# Editing a minibinder against ribonuclease P protein

The target was the ribonuclease P protein component from Gemella.

Target sequence: MKKEYRVKRSQDFDNIIRKKQSFANRQFVIYYQKNNLDHMRLGISVSKKLGKAFERNKIKRYIRETFKTRKELVKNYDIIVIARPGAKDMPFLEFGSSIDHVLKRSKLMKAKRS

Starting binder: NLEEIERQKKAMLALFELQMQVLADRYVDVVNSGKGDEAALKRIVDLMIDMGKRWAEQAIIQFGSEELKKKILKKFIKEMNYVLSQ

A model of the two together, with the target as the first chain:
């Protein structure tokens, strides 16, 4: 994902968590806050206790790839995605289903035309 | 019913621990950056303290459980000791 779609600054990350708007399923916790941009931004956190560096990087990569196809479908929010142990060893297609679940339940998806 | 309530308590404790671990990891990353960003360290500690207080209160509000409150505070203290040792 391009830099403009990332929550980069530590202060922005912390402020999103401070707003306390969140939702969790078995694989992810998300925190979210409406932004003043014309697009969504993504931050990712995977605890070091979830696994070795290569395992954590795989989870981060799968989350980024899942959002590549969804960034234009999501409302203008900053979203922090935190991986839970249930995301470990999960196939990539299941990342899509699980992330769609938390986005839909949090009402972060744009209205569809149909 | 009592089995479902106990399951919800365990889920709450697990979610708390995960989020504290995320904040602790962020703290350690800031320390390891070598930039001396004291403002970032303070923000993270303040978030950890706020989260610990609020989740301990929710253990009482949602479940009336002093036991769950104690477990939350124990994990909070564990993670705080970890970051303060850095």
């Amino acid at each position: 994902m391009k830099k403009e779609y990332r929550v980069k600054r530590s202060q922005d990350f912390d402020n999103i968590i401070r707003k306390k708007q969140s939702f969790a399923n078995r694989q992810f916790v998300i925190y979210y806050q409406k932004n003043n941009l014309d697009h969504m931004r993504l931050g990712i956190s995977v605890s070091k206790k979830l696994g070795k560096a290569f395992e954590r990087n795989k989870i981060k990569r799968y989350i980024r790839e899942t959002f590549k196809t969804r960034k234009e479908l999501v409302k203008n929010y900053d979203i922090i995605v935190i991986a839970r142990p249930g995301a470990k060893d999960m196939p990539f297609l299941e990342f899509g289903s699980s992330i769609d679940h938390v986005l839909k339940r949090s009402k972060l998806m744009k209205a569809k035309r149909s | 019913n009592l089995e479902e309530i106990e399951r919800q308590k365990k889920a709450m404790l697990a979610l708390f621990e995960l989020q504290m671990q995320v904040l602790a990891d962020r703290y350690v990353d800031v320390v390891n950056s070598g930039k001396g960003d004291e403002a970032a360290l303070k923000r993270i500690v303040d978030l950890m303290i706020d989260m610990g207080k609020r989740w301990a209160e929710q253990a009482i509000i949602q479940f009336g459980s002093e036991e769950l409150k104690k477990k939350i505070l124990k994990k909070f203290i564990k993670e705080m000791n970890y970051v303060l040792s850095q």

All structures and outcomes here were computed, and no binding was measured.

## D50R

The D50R mutant was a far poorer predicted binder than the starting design, which remained the parent. Asp50, on the binder's second helix, had formed a salt bridge with target Lys20. With arginine there, the binder could not be placed reliably, probably because an attraction had become a repulsion.

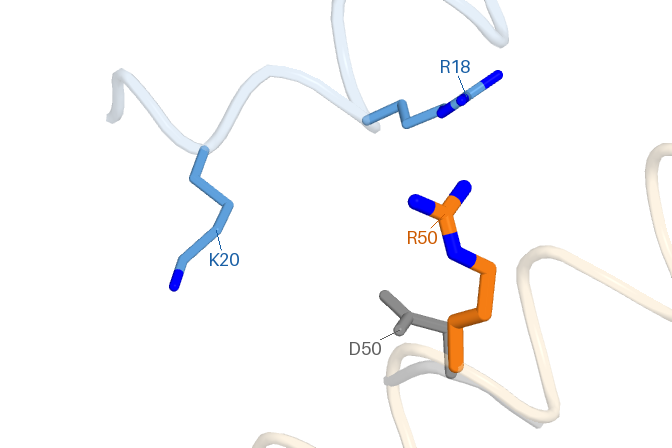
D50R with target Arg18 and Lys20, showing the old side chain in gray, the new one in orange and target residues in blue. Throughout, dashed lines are the polar contacts of just the one model drawn; only those that persist from model to model count as bonds in the text.

## Q19K

Q19K underperformed the parent by a wide margin in silico and was dropped. Gln19, on the binder's first helix, had rested against target Tyr31 and hydrogen-bonded to it. The mutant had no dependable bound structure, suggesting that a positive charge was unwelcome beside this aromatic ring.

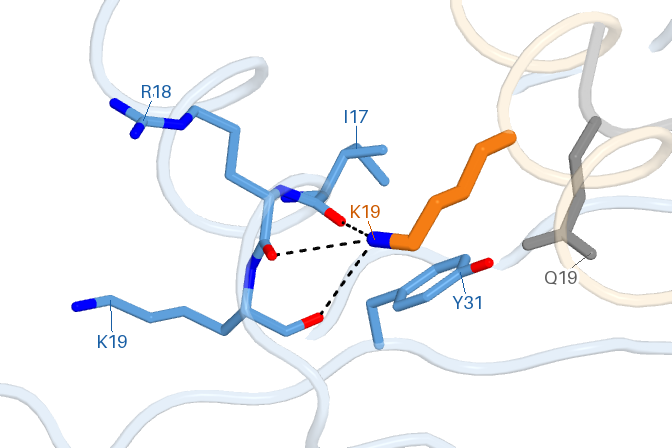
The binder's Q19K edit with target Ile17, Arg18, Lys19 and Tyr31.

## R54Y

R54Y gave a better predicted binder and became the parent. Arg54, on the binder's second helix, had pressed against target Lys20, bringing like charges together. Tyrosine kept the contact, and binder Met51 now reached Lys20 too. The likely benefit was a neutral surface for the lysine to lie against.

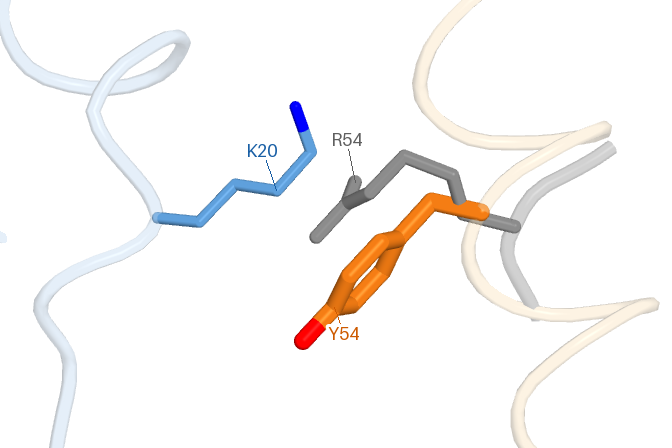
R54Y beside target Lys20.

## L47K

With L47K, predicted binding was much poorer, so leucine stayed. Leu47, on the binder's second helix, had nestled against target Asp14, Ile17 and Arg18. No convincing complex emerged with lysine. Although it might have paired with Asp14, losing nonpolar contact with Ile17 and adding charge near Arg18 plausibly cost more.

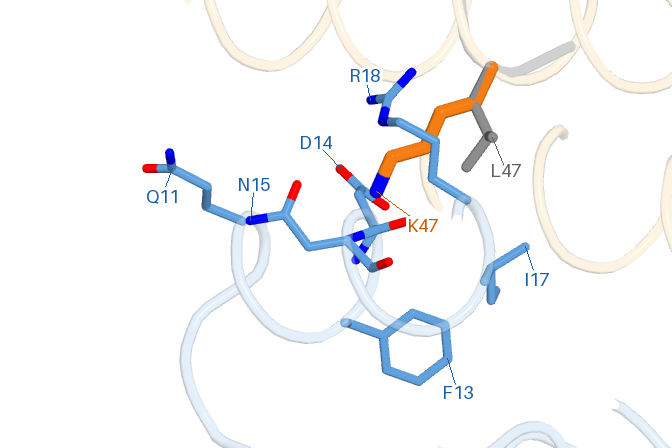
L47K laid onto the parent's pose, with target residues including Asp14, Ile17 and Arg18.

## A11E

The A11E mutant far outperformed the parent in silico and replaced it. Ala11, on the binder's first helix, had made no consistent contact with the target. The longer, negatively charged glutamate formed a salt bridge with target Arg84, the most likely source of the gain.

Elsewhere, binder Val22 met target Ser45, binder Asp50 switched its salt bridge from target Lys20 to Arg18, and binder Lys78 came near the like-charged target Lys49.

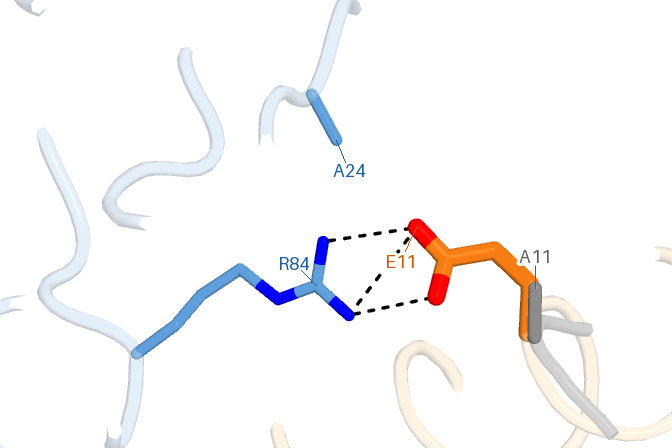
A11E with target Ala24 and Arg84.

## V22S

V22S made a far poorer predicted binder and was discarded. Val22, on the binder's first helix, had fitted against target Phe13, Ser45 and Ile82. Serine hydrogen-bonded to Ser45 but gave up the hydrophobic neighbors. A hydroxyl can bond just as readily with water, so the new bond probably offered little compensation.

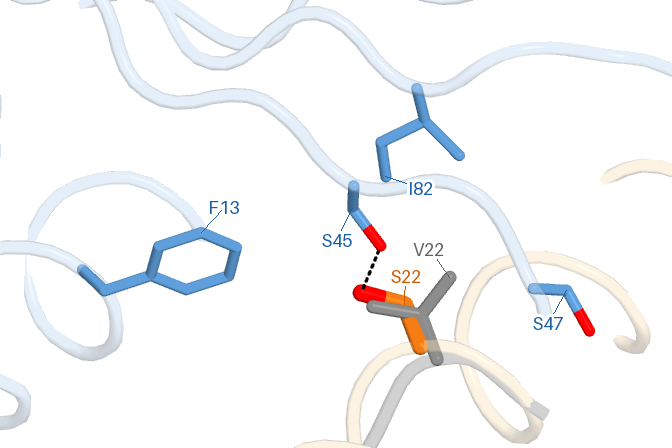
V22S with target Phe13, Ser45, Ser47 and Ile82.

## L15N

In silico, L15N greatly underperformed the parent, which was kept. Leu15, on the binder's first helix, had lain against target Ala24 and Arg84. Asparagine only grazed these and target Val29, while binder Asp50 swung from target Arg18 back to Lys20. The polar amide seemed a poor substitute for leucine's hydrocarbon surface.

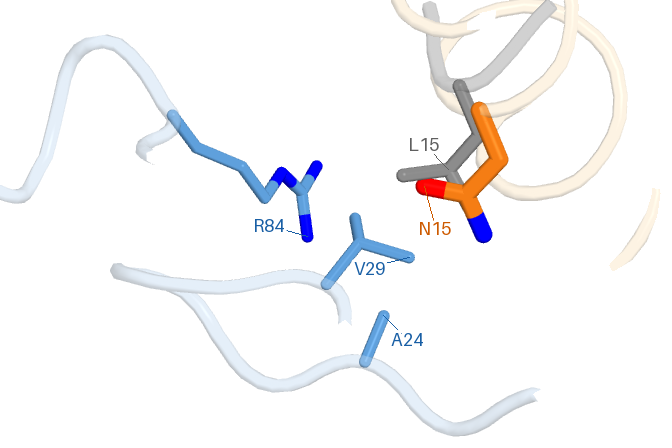
L15N with target Ala24, Val29 and Arg84.

## L18F

L18F was a much poorer predicted binder and was set aside. Leu18, on the binder's first helix, had sat against target Ile82 and Arg84. Phenylalanine kept those contacts and also reached target Val29 and Pro85.

Its neighbors shifted, however. Binder Leu15 lost target Arg84, binder Val22 lost target Ser45, and binder Gln21 moved its hydrogen bond from target Ser47 to Lys49. Although binder Asp50 regained target Lys20, the bulky ring may have disturbed the seating of the first helix.

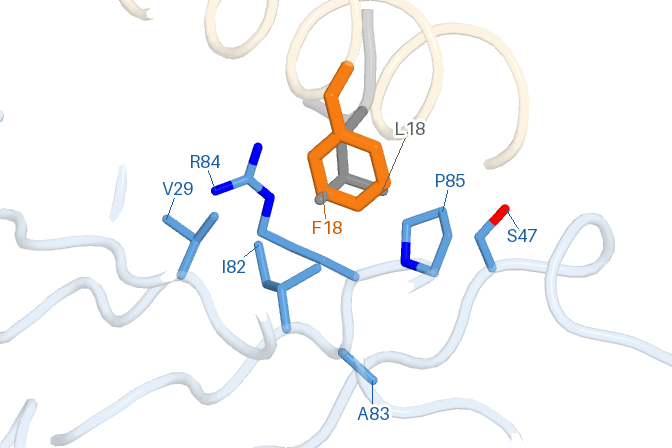
L18F with target residues including Val29, Ile82, Arg84 and Pro85.

## Y54H

Y54H roughly matched the parent in silico and was not carried forward. Histidine leaned on target Lys20 as tyrosine had, suggesting that either ring could serve. Other changes had little net effect: binder Asp50 traded target Arg18 for Lys20, binder Gln21 lost its hydrogen bond to target Ser47, and binder Lys78 moved away from target Lys49.

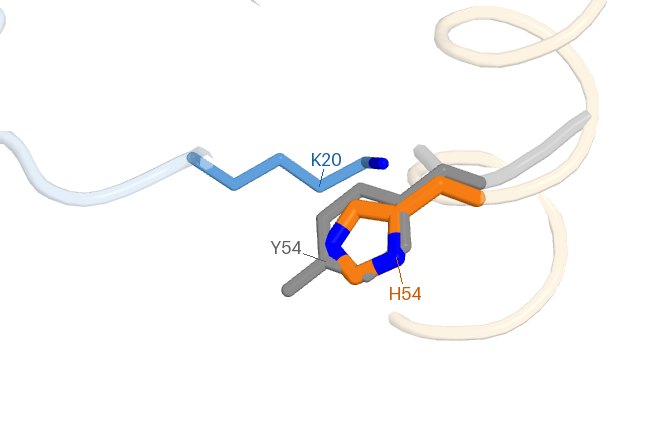
Y54H beside target Lys20.

## V22E

The V22E mutant underperformed heavily in silico, and valine was retained. Where binder Val22 had touched target Phe13, Ser45 and Ile82, glutamate left the binder's placement uncertain. Burying a carboxylate in this largely nonpolar patch would probably strip away its water without supplying an opposite charge.

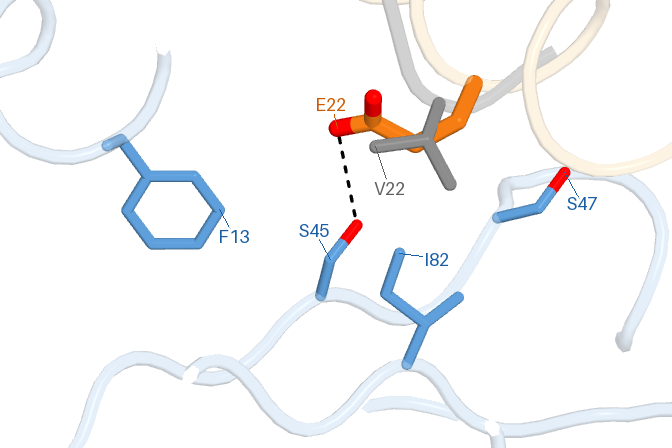
V22E with target Phe13, Ser45, Ser47 and Ile82.

## Q19L

Q19L produced a better predicted binder and joined R54Y and A11E in the parent. Binder Gln19 had hydrogen-bonded to target Tyr31, whereas leucine settled against both Tyr31 and target Ile17. Together with the lysine result, this suggested that the site valued hydrophobic contact above a polar partner.

Binder Met51 also reached target Ile17, and binder Asp50 added a salt bridge to target Lys20. Binder Gln21 lost its hydrogen bond to target Ser47, and binder Lys78 drew away from target Lys49.

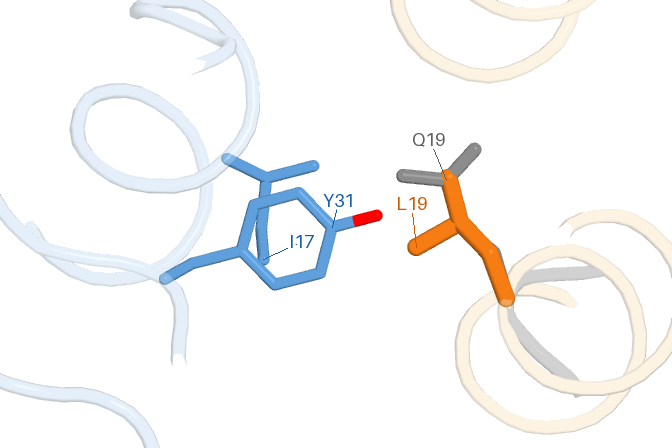
Q19L with target Ile17 and Tyr31.

## L15A

L15A underperformed the parent in silico and was dropped. Binder Leu15 had covered target Ala24 and Arg84, but alanine merely brushed target Val29. Being nonpolar was apparently not enough: as with asparagine, the replacement did not fill the space as leucine had.

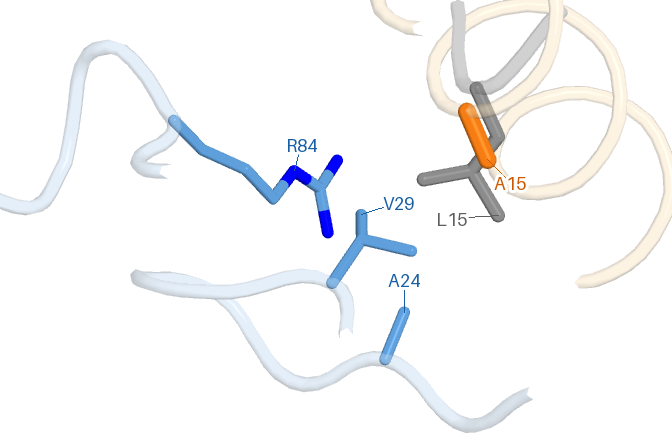
L15A with target Ala24, Val29 and Arg84.

## Q21E

Q21E left predicted binding about the same, and the parent stood. Gln21, on the binder's first helix, had lain alongside target Lys49, and glutamate added a salt bridge to that contact. Meanwhile, binder Asp25 lost its hydrogen bond to target Ser47, and binder Lys75 approached target Lys49. These changes may have cancelled out.

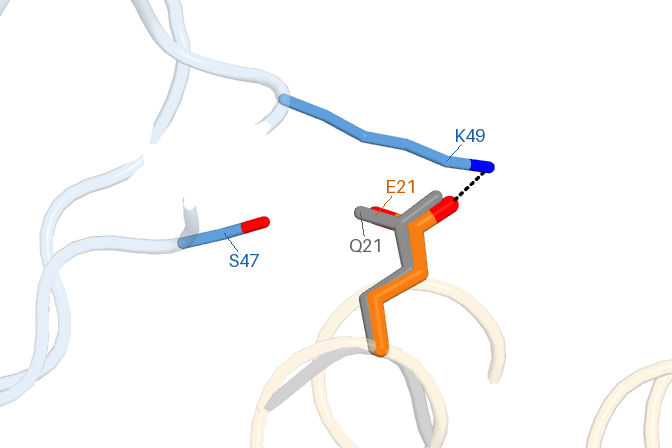
Q21E with target Ser47 and Lys49.

## V22F

V22F was a poorer predicted binder and was not kept. In this parent, binder Val22 touched target Ser45 and Ile82. Phenylalanine extended that reach to target Phe13, Ile17 and Ile80, and binder Leu18 picked up target Val29.

But binder Leu15 lost target Arg84, and binder Asp25 lost its hydrogen bonds to target Ser47 and the backbone of target Lys48. The ring probably suited the patch chemically but was too large for the surrounding contacts to survive.

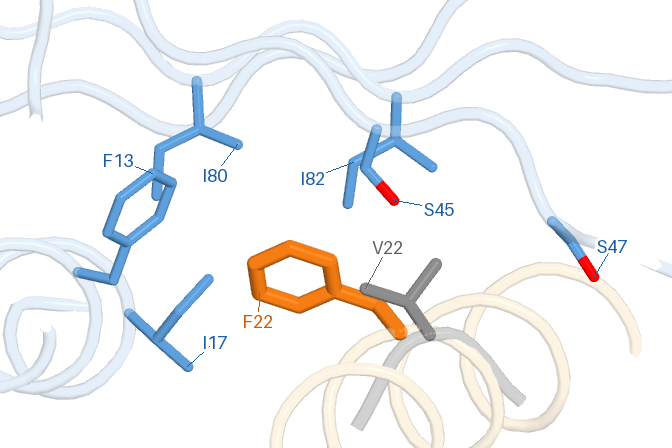
V22F with target residues including Phe13, Ile17, Ser45, Ile80 and Ile82.

## Y54F

Y54F performed on a par with the parent in silico, so tyrosine stayed. Phenylalanine rested on target Lys20 in the same way, with no contacts changing elsewhere. The tyrosine hydroxyl therefore appeared dispensable.

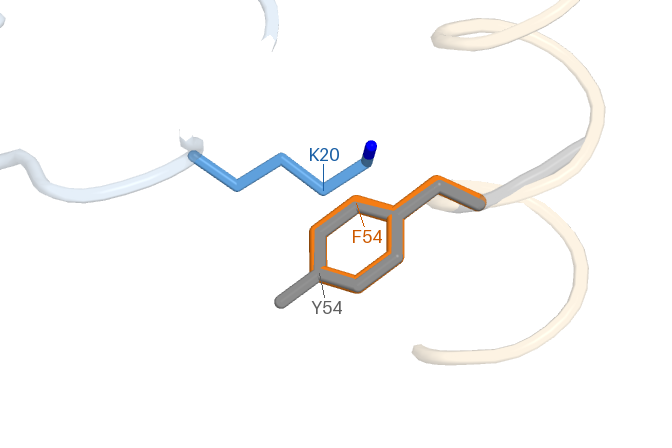
Y54F beside target Lys20.

## L18F on the Q19L parent

Tried again with Q19L in place, L18F underperformed in silico and was discarded. The ring kept leucine's contacts with target Ile82 and Arg84 and added target Pro85. However, binder Glu11 lost its salt bridge to target Arg84, binder Leu15 left target Ala24, and binder Leu19 exchanged target Ile17 for Val29. In both parents, extra bulk here seemed to come at its neighbors' expense.

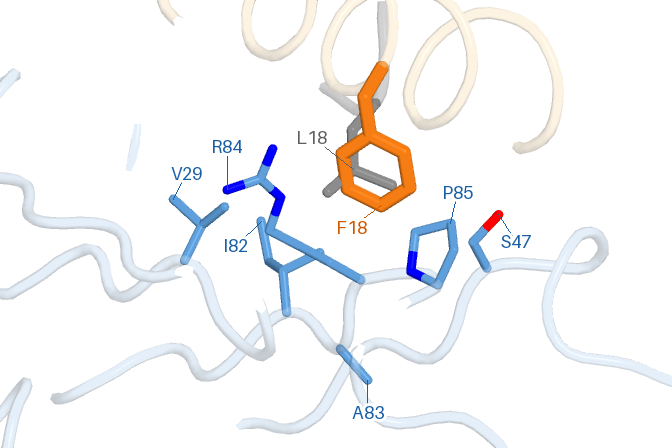
L18F on the Q19L parent, with target residues including Val29, Ile82, Arg84 and Pro85.

## A11E, Q19L and R54Y together

The best design carried A11E, Q19L and R54Y. It was a far better predicted binder than the start, with a confidently modelled interface.

Final binder: NLEEIERQKKEMLALFELLMQVLADRYVDVVNSGKGDEAALKRIVDLMIDMGKYWAEQAIIQFGSEELKKKILKKFIKEMNYVLSQ

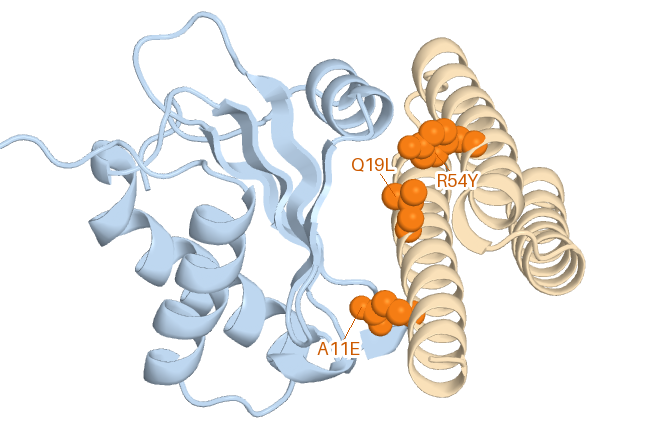
The whole final complex, with the target in pale blue, the binder in pale orange and the side chains changed by A11E, Q19L and R54Y as orange spheres.

## What this target wants from a binder

The predictions favored medium-sized hydrophobic side chains along the binder's first helix: Leu15 against target Ala24 and Arg84, Leu18 and Val22 against target Ile82, and Leu19 against target Ile17 and Tyr31. On the second helix, binder Leu47 and Met51 extended this surface around target Ile17.

Around that core, they favored acidic residues facing the target's positive charges, with binder Glu11 at target Arg84 and binder Asp50 at target Arg18 and Lys20. At binder position 54, tyrosine, histidine and phenylalanine served about equally. Binder Asp25, Asp29 and Glu79 engaged the target's Ser47 to Lys49 stretch, and binder Arg26 and Arg43 paired with target Asp14, though these positions were never edited.

The predictions argued against positive charge at binder positions 19, 47, 50 and 54, polar replacements at 15 and 22, a short side chain at 15, and bulky rings at 18 and 22. A side chain that touched more of the target was no sure improvement, so each edit was best judged alongside what its neighbors lost.